# Changes to an antibody Fv against a Cyanovirin-N domain-containing protein from Pleosporaceae

Target sequence: MHLPTPISTLLLLATSTLAYDSISFTTWNCTDCSPVPGTFCSVNTRSQLPPNLCIPMWNGSTYIRTFDATIPSCQVNLYLEDDCTGAAEVHRENGGRCETKGPTNSFQITC

Starting Fv, with VH and VL each numbered sequentially: VH: EVQLQQSGPELEKPGASVKISCKASGYTFTSYAMNWVKQSNGKSLEWIGNIFVRSNYVSYNQKFKGRATLTVDKSSSTAYMQLKSLTSEDSAVYYCARLDFYIDALDYWGQGTTLTVSS VL: DIQMTQSPASLSASVGETVTITCRASKNIYQDLAWYQQKQGKSPQLLVYNAYRLSEGVPSRFSGSGSGTQFSLKINSLQPEDFGSYYCQHNDLFSSTFGGGTKLEIK

Predicted starting complex, target first:
Amino acid sequence: MHLPTPISTLLLLATSTLAYDSISFTTWNCTDCSPVPGTFCSVNTRSQLPPNLCIPMWNGSTYIRTFDATIPSCQVNLYLEDDCTGAAEVHRENGGRCETKGPTNSFQITC
Amino acid sequence: EVQLQQSGPELEKPGASVKISCKASGYTFTSYAMNWVKQSNGKSLEWIGNIFVRSNYVSYNQKFKGRATLTVDKSSSTAYMQLKSLTSEDSAVYYCARLDFYIDALDYWGQGTTLTVSS
Amino acid sequence: DIQMTQSPASLSASVGETVTITCRASKNIYQDLAWYQQKQGKSPQLLVYNAYRLSEGVPSRFSGSGSGTQFSLKINSLQPEDFGSYYCQHNDLFSSTFGGGTKLEIK
Repeated sequence: MHLPTPISTLLLLATSTLAYDSISFTTWNCTDCSPVPGTFCSVNTRSQLPPNLCIPMWNGSTYIRTFDATIPSCQVNLYLEDDCTGAAEVHRENGGRCETKGPTNSFQITC
Repeated sequence: EVQLQQSGPELEKPGASVKISCKASGYTFTSYAMNWVKQSNGKSLEWIGNIFVRSNYVSYNQKFKGRATLTVDKSSSTAYMQLKSLTSEDSAVYYCARLDFYIDALDYWGQGTTLTVSS
Repeated sequence: DIQMTQSPASLSASVGETVTITCRASKNIYQDLAWYQQKQGKSPQLLVYNAYRLSEGVPSRFSGSGSGTQFSLKINSLQPEDFGSYYCQHNDLFSSTFGGGTKLEIK
């Protein structure tokens, strides 16, 4: 018997509900996500995000760090428009390495 | 000018329910979230929850989950907070406050609604 | 959940003095901290967001500082209209926590 009963499968899914199919990220307006004396550095943090919810965001950031993906398929989708329309710029978890990002006025998590 | 106008004072008995309204004007209602905050004894502030107006997505403080219900009526630009199974510990001032997604802060607050729960 | 510890709970100072109110977060919250002022009988009003940025119309004698877990609100050259209560807040869009508040009394 290689497949569990539907009840057993539902219990496994219930125990993993802490894993909202989500991912965390920070956005930074300073080079390499590192403050440098004499420069302005703002950080915005987004964590424990439900998937498929369009959220407006501050457009002044040029760097992003992504981390704590609950499953590997989770990704951050960044959009130029404030309503998650148009082409997405995709970021997947990379252990929190600092990456560049383009102009962004909204985001949505998909998993 | 942004304004949040709340409904007037409420006097209730234990076990009853109350629904407080918050009428928004002077901005695009669906572009923000609405928060509700309880102030007890004129000092401590407690977050009740947040509703994303466009999507109707609601997040609650665990303390109020199951008793508080946040809703919006987009056609009237009005947010509501319903609190059921009232006790004397619910006697407080309740505020609505607008969340601006660009600053992550409550930039405009209603005038407050006083709720008194007494036998 | 993030816990916010605000101190002092009350503070008395004279007009013209400089005061500092502090707030400590139980976890790294980067710069996700706001400060509010509440005058007696009034609603809270936003003073500072993103730990450093003054809200529109807030006098420059107010300043916010800090990042990570330690944050301060400084009021230079205290004025009579600064009397009231001050609150810090952390907000991550899906959860929010206020500090316990600081009542500022003018001597």

All structures and the effects of all changes were predicted computationally rather than measured.

## Step 1: VL aspartate 32 to glutamate, tyrosine 52 to histidine and phenylalanine 94 to arginine

This variant outperformed the starting design in silico and became the parent sequence. The longer VL Glu32 kept the hydrogen bond to target Thr45 and also reached its backbone, while VL His52 found a contact with target Phe40. VL Arg94 traded the hydrophobic patch of target Leu49, Pro50, Leu53 and Ile55 for a hydrogen bond to the Ser47 backbone. The new contacts may together have outweighed that loss.

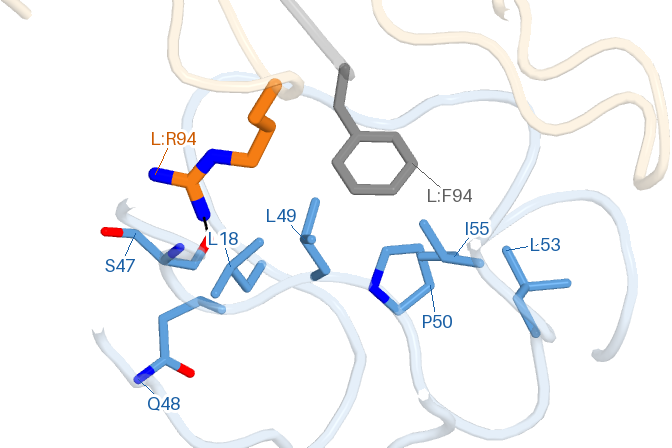
VL phenylalanine 94 to arginine near target Ser47, Leu49 and Pro50, with the old side chain gray, the new one orange and target residues blue. Only one of the repeated predictions is pictured each time, with dashes for its possible hydrogen bonds; a bond that most other predictions lack is treated as absent in the text.

## Step 2: VH aspartate 104 to asparagine and VL arginine 94 to tryptophan

Predicted affinity decreased, and the parent sequence was kept. In CDR-H3, VH Asp104 had formed a salt bridge with target Arg46 and a hydrogen bond with Asn44; neutral asparagine only hydrogen-bonded to Arg46. VL Trp94 rested against target Tyr20, Leu49 and Pro50 but lost the Ser47 bond. The added packing apparently did not repay the polar losses.

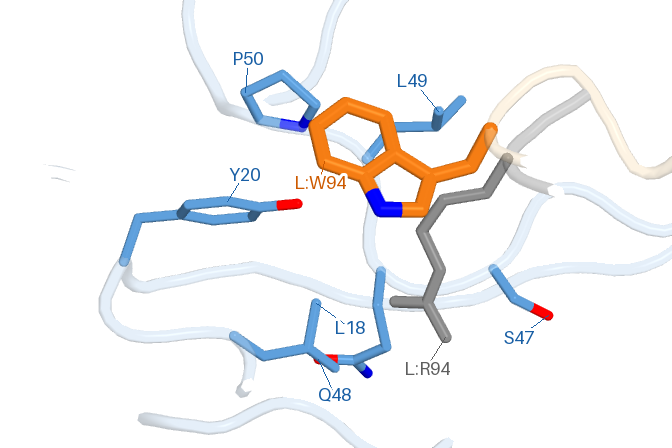
VL arginine 94 to tryptophan near target Tyr20, Ser47, Leu49 and Pro50.

## Step 3: VL tyrosine 30 to threonine and leucine 93 to glutamate

The pair came out far behind in the prediction and was discarded. VL Tyr30 had lain against target Trp28 and Val43, and VL Leu93 against target Arg46. Although glutamate might have paired with that arginine, the variant could not be placed reliably, leaving the cause uncertain.

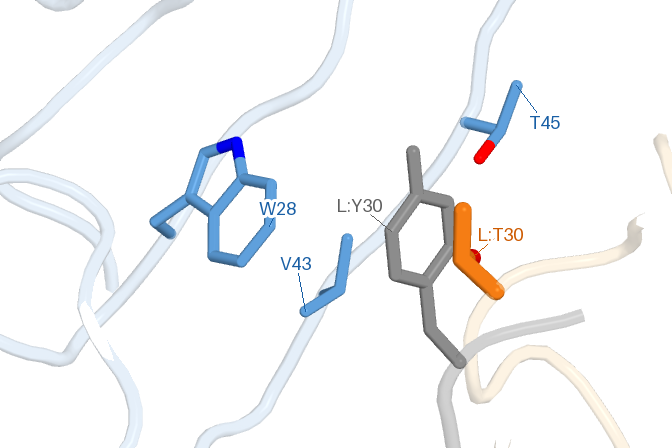
VL tyrosine 30 to threonine near target Trp28, Val43 and Thr45.

## Step 4: VH serine 31 to leucine and phenylalanine 52 to isoleucine

These changes were computed to be favorable and entered the parent sequence. VH Ser31 had only grazed target Pro56, whereas the larger leucine reached Asp82. VH Ile52 preserved the hydrophobic contact with target Ile55. Nearby, VH Arg54 gained a salt bridge with target Asp82 and packing against Cys54 and Asp83, suggesting that CDR-H2 had settled closer.

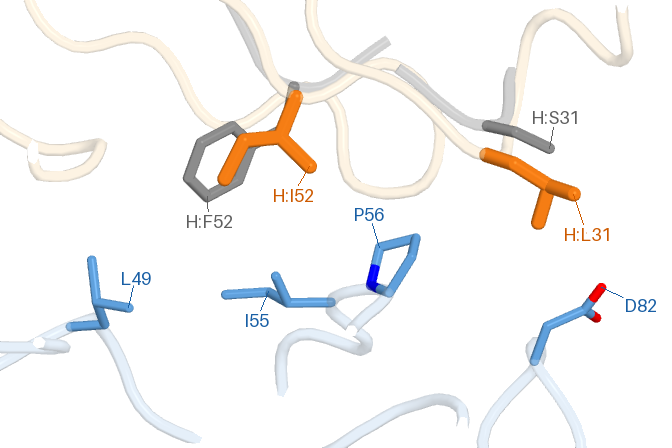
VH phenylalanine 52 to isoleucine and serine 31 to leucine near target Ile55, Pro56 and Asp82.

## Step 5: VH leucine 31 to arginine and aspartate 104 to asparagine; VL glutamate 32 to tyrosine

Predicted affinity fell sharply, so none was retained. VH Arg31 gained a salt bridge with target Asp82, but VH Asn104 again forfeited the one with Arg46. VL Tyr32 hydrogen-bonded to target Arg46 while losing the bond to the Thr45 side chain. A new charge pair elsewhere seemed unable to offset disruption along this target strand.

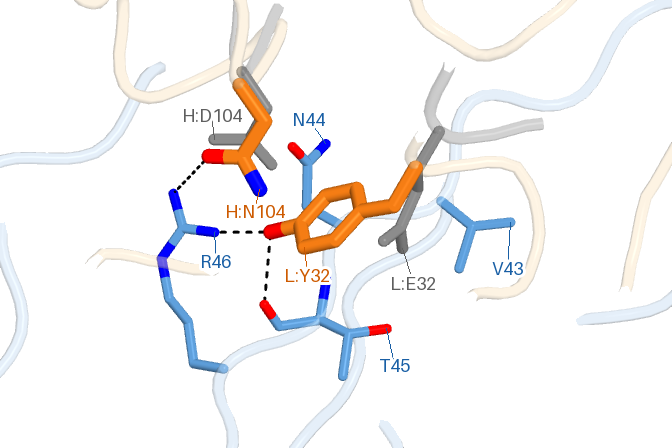
VL glutamate 32 to tyrosine and VH aspartate 104 to asparagine beside target Asn44, Thr45 and Arg46.

## Step 6: VH isoleucine 52 to valine and serine 55 to valine; VL leucine 93 to glutamine

The variant greatly underperformed in silico and was dropped. VH Val55 still touched target Leu53, and VL Gln93 still touched Arg46. VH Val52, one carbon shorter than isoleucine, no longer held target Ile55. That gap may have contributed, though it hardly explained so large a decline.

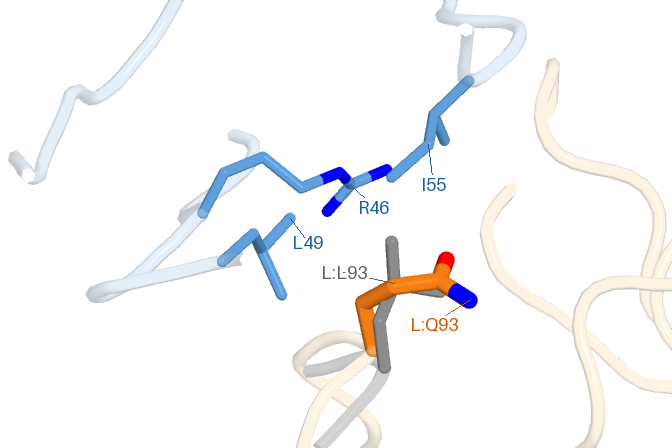
VL leucine 93 to glutamine near target Arg46, Leu49 and Ile55.

## Step 7: VH leucine 31 to phenylalanine, isoleucine 52 to arginine and phenylalanine 101 to histidine

Together these were predicted to be strongly deleterious and were rejected. No dependable pose emerged. VH Ile52 and Phe101 had covered target Ile55 and Pro56, a nonpolar surface that plausibly suited arginine and histidine poorly. Bulkier VH Phe31 might also have crowded target Asp82.

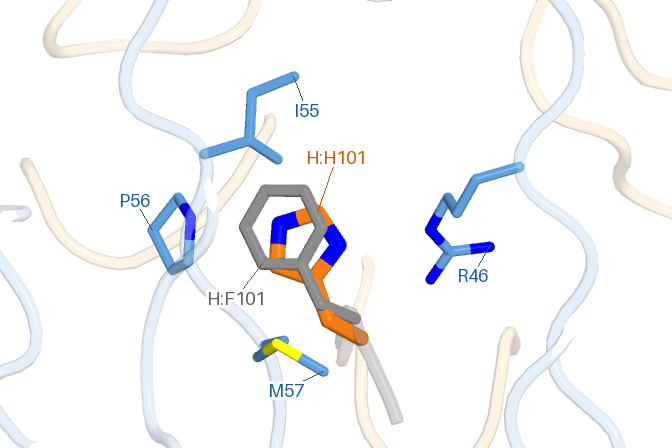
VH phenylalanine 101 to histidine, overlaid on the parent pose near target Arg46, Ile55 and Pro56.

## Step 8: VH arginine 54 to leucine; VL tyrosine 30 to asparagine and histidine 52 to glutamate

This combination came out behind the parent sequence in the prediction and was set aside. VH Leu54 touched target Pro56 and Asp83 but could not pair with Asp82. VL Asn30 left target Trp28 and Val43 for Thr45, and VL Glu52 lost Phe40. The pose also shifted, obscuring which loss mattered.

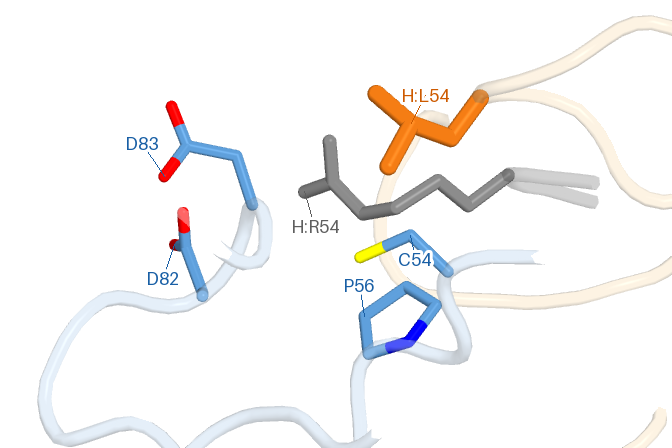
VH arginine 54 to leucine near target Pro56, Asp82 and Asp83.

## Step 9: VH serine 55 to tyrosine; VL tyrosine 30 to asparagine and histidine 52 to glutamate

The set was computed to be highly unfavorable and went no further. This time both VL positions kept their partners, and VH Tyr55 added a hydrogen bond to the target Cys54 backbone. However, VH Leu31, Ile52 and Arg54 lost their packing on target Asp82, Ile55 and Cys54, respectively. The large ring may have displaced its neighbors.

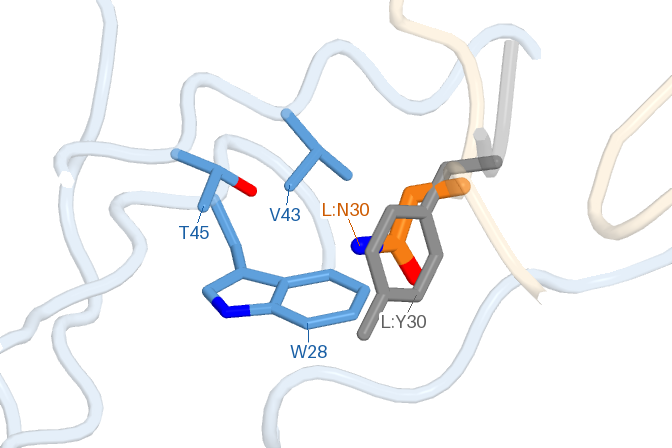
VL tyrosine 30 to asparagine near target Trp28, Val43 and Thr45.

## Step 10: VL tyrosine 30 to lysine and histidine 52 to valine

A large decrease in predicted affinity left the parent sequence in place. VL Lys30 met target Thr45 instead of Trp28 and Val43, and VL Val52 made no lasting contact. Both changes removed rings that had faced aromatic target residues, which possibly loosened the hold of VL.

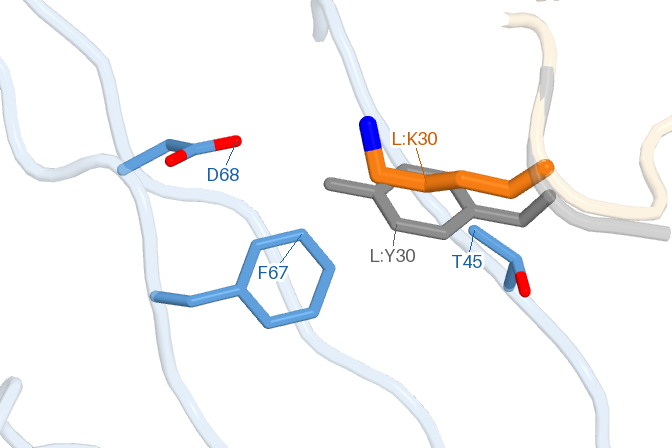
VL tyrosine 30 to lysine near target Thr45, Phe67 and Asp68, with the parent overlaid on the new pose.

## Step 11: VH isoleucine 52 to leucine and tyrosine 57 to aspartate

These changes fell far behind in silico and were abandoned. VH Tyr57 had spanned target Leu49, Pro50 and Leu53, whereas aspartate reached only Leu53. VH Leu52 also moved from target Ile55 to Leu53. Replacing a broad ring with a short, charged group probably suited this hydrophobic patch badly.

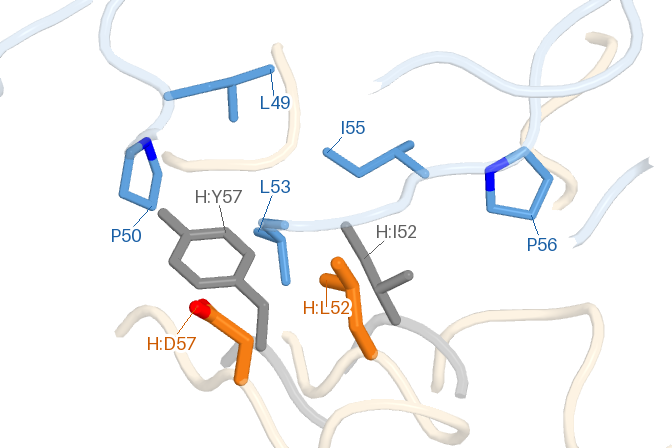
VH tyrosine 57 to aspartate and isoleucine 52 to leucine near target Leu49, Pro50, Leu53 and Ile55.

## Step 12: VH tyrosine 102 to tryptophan and VL tyrosine 30 to arginine

The prediction for this pair was unfavorable, and it was not adopted. VH Trp102 preserved both the backbone hydrogen bond to target Asn44 and the packing on Trp58. VL Arg30 lost target Trp28 and only brushed Thr26, Val43 and Thr45, making it the likelier cause.

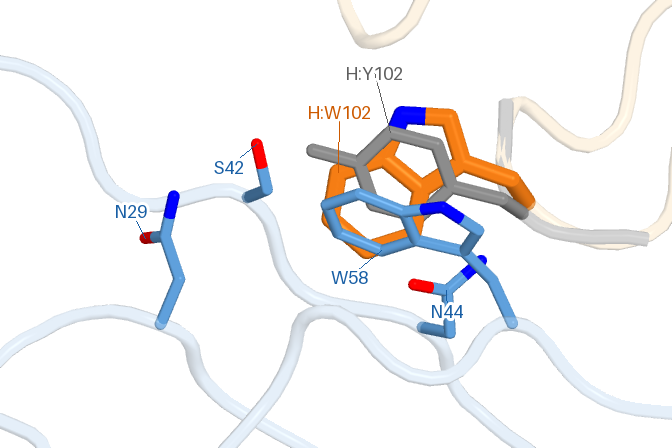
VH tyrosine 102 to tryptophan near target Asn44 and Trp58.

## Step 13: VH threonine 30 to serine and arginine 54 to lysine

The changes were predicted to be about neutral, and the parent sequence stood. VH Ser30, like threonine, scarcely reached target Pro56. VH Lys54 kept a positive charge but lay against Pro56 without pairing with target Asp82, suggesting that this salt bridge was dispensable.

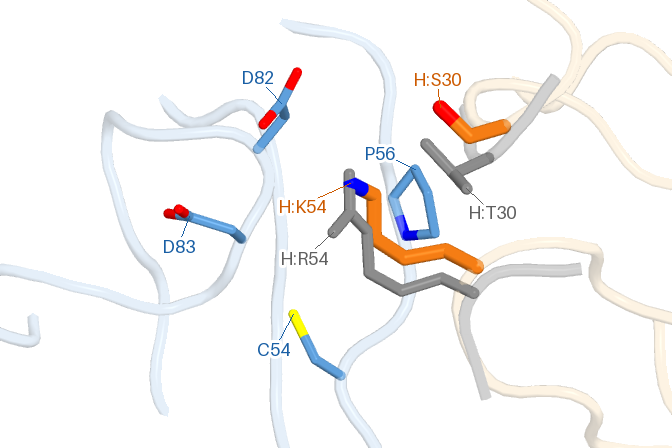
VH arginine 54 to lysine and threonine 30 to serine near target Pro56, Asp82 and Asp83.

## Step 14: VH phenylalanine 101 to glutamate and VL glutamate 32 to serine

This variant underperformed in silico and was not kept. VH Glu101 retained the backbone hydrogen bonds to target Asn44 and Arg46, which needed no particular side chain, but lost the packing on Pro56. The short VL Ser32 bonded to the target Val43 backbone and gave up Thr45. Either loss could have been responsible.

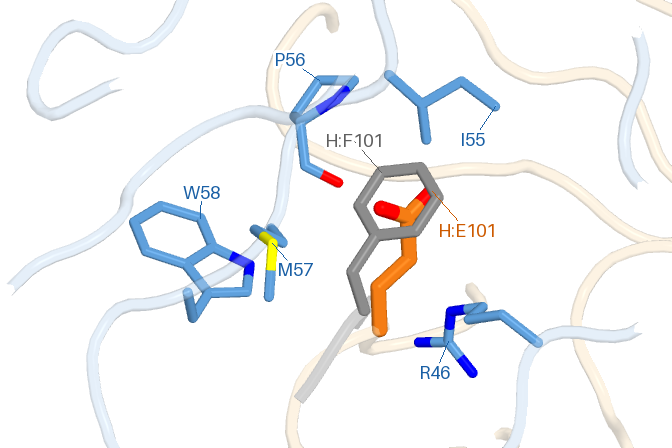
VH phenylalanine 101 to glutamate near target Arg46, Ile55 and Pro56.

## Step 15: VL glutamate 32 to tyrosine, aspartate 92 to glutamine and arginine 94 to serine

Predicted affinity decreased steeply, and the changes were discarded. VL Tyr32 again gained a bond to target Arg46 and lost the one to the Thr45 side chain. VL Gln92 remained marginal, while VL Ser94 exchanged target Leu49 for Gln48 and the Ser47 backbone. Removing two acidic groups near Arg46 may have hurt, but the contacts did not explain the size of the drop.

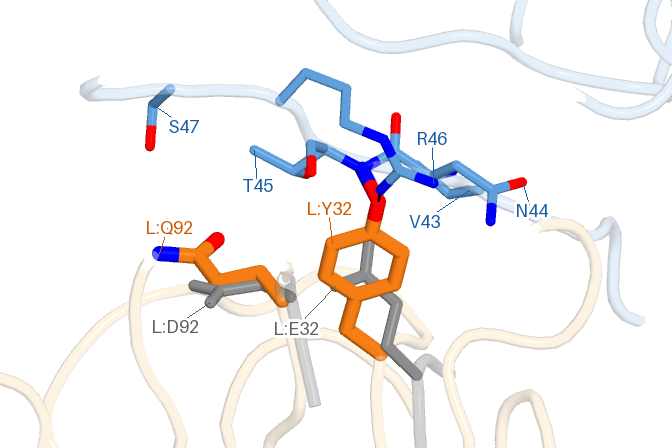
VL glutamate 32 to tyrosine and aspartate 92 to glutamine near target Thr45, Arg46 and Ser47.

## Step 16: VH valine 53 to proline and isoleucine 103 to leucine; VL glutamine 31 to asparagine

The trio was predicted to be beneficial and became the parent sequence. VL Gln31 had bonded to the target Cys41 backbone; the shorter asparagine bonded to the Val43 backbone and to Thr45. VH Pro53 made no consistent contact, and VH Leu103 only grazed target Arg46. The pose shifted, with VH Phe101 gaining target Met57 and VH Tyr102 a backbone bond to Arg46. The benefit may have come from this reseating and could not be assigned to one change.

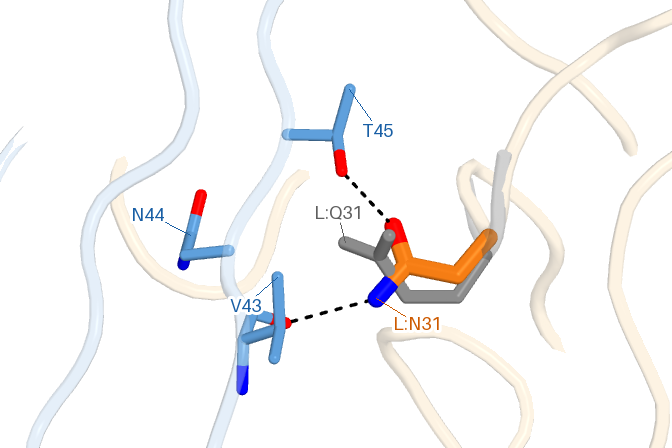
VL glutamine 31 to asparagine beside target Val43, Asn44 and Thr45, with the parent overlaid on the new pose.

## The resulting design

The best design combined steps 1, 4 and 16. It came out far ahead of the starting Fv in the prediction, with a confidently modelled interface.

Final sequence: VH: EVQLQQSGPELEKPGASVKISCKASGYTFTLYAMNWVKQSNGKSLEWIGNIIPRSNYVSYNQKFKGRATLTVDKSSSTAYMQLKSLTSEDSAVYYCARLDFYLDALDYWGQGTTLTVSS VL: DIQMTQSPASLSASVGETVTITCRASKNIYNELAWYQQKQGKSPQLLVYNAHRLSEGVPSRFSGSGSGTQFSLKINSLQPEDFGSYYCQHNDLRSSTFGGGTKLEIK

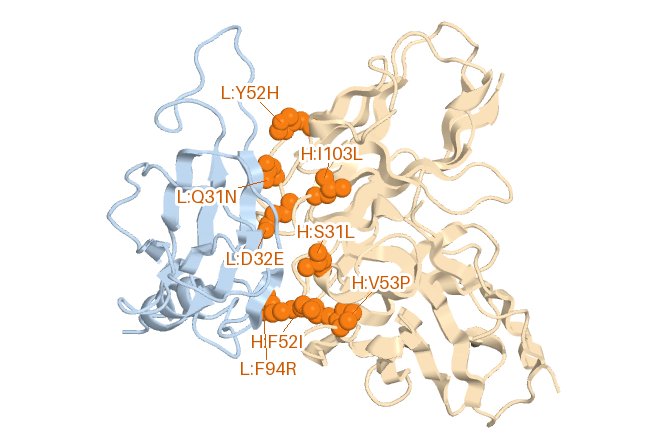
The final complex, with the target pale blue, the binder pale orange and the changed side chains as orange spheres.

## What the target wants from a binder

The predictions favored hydrogen-bonding partners along target Val43 to Ser47, supplied by VL Asn31, VL Glu32 and the backbone of VH Phe101 and Tyr102, with acidic VH Asp104 opposite Arg46. They also favored nonpolar or aromatic cover for target Leu49, Pro50, Leu53 and Ile55 to Met57, from VH Leu31, Ile52, Tyr57 and Phe101 and VL Leu93. Long, basic VL Arg94 fitted beside target Tyr20 and Pro50, whereas the salt bridge from VH Arg54 to target Asp82 appeared optional.

Every variant replacing VL Tyr30 fell behind; its ring finally lay against target Thr45, Ser47 and Phe67 and hydrogen-bonded to Asp68. Since changes were always grouped, individual preferences remained inferences. On that basis, the predictions argued against losing this tyrosine, neutralizing VH Asp104, putting tyrosine or serine in place of VL Glu32, or setting charged groups against the hydrophobic patch at VH positions 52, 57 and 101.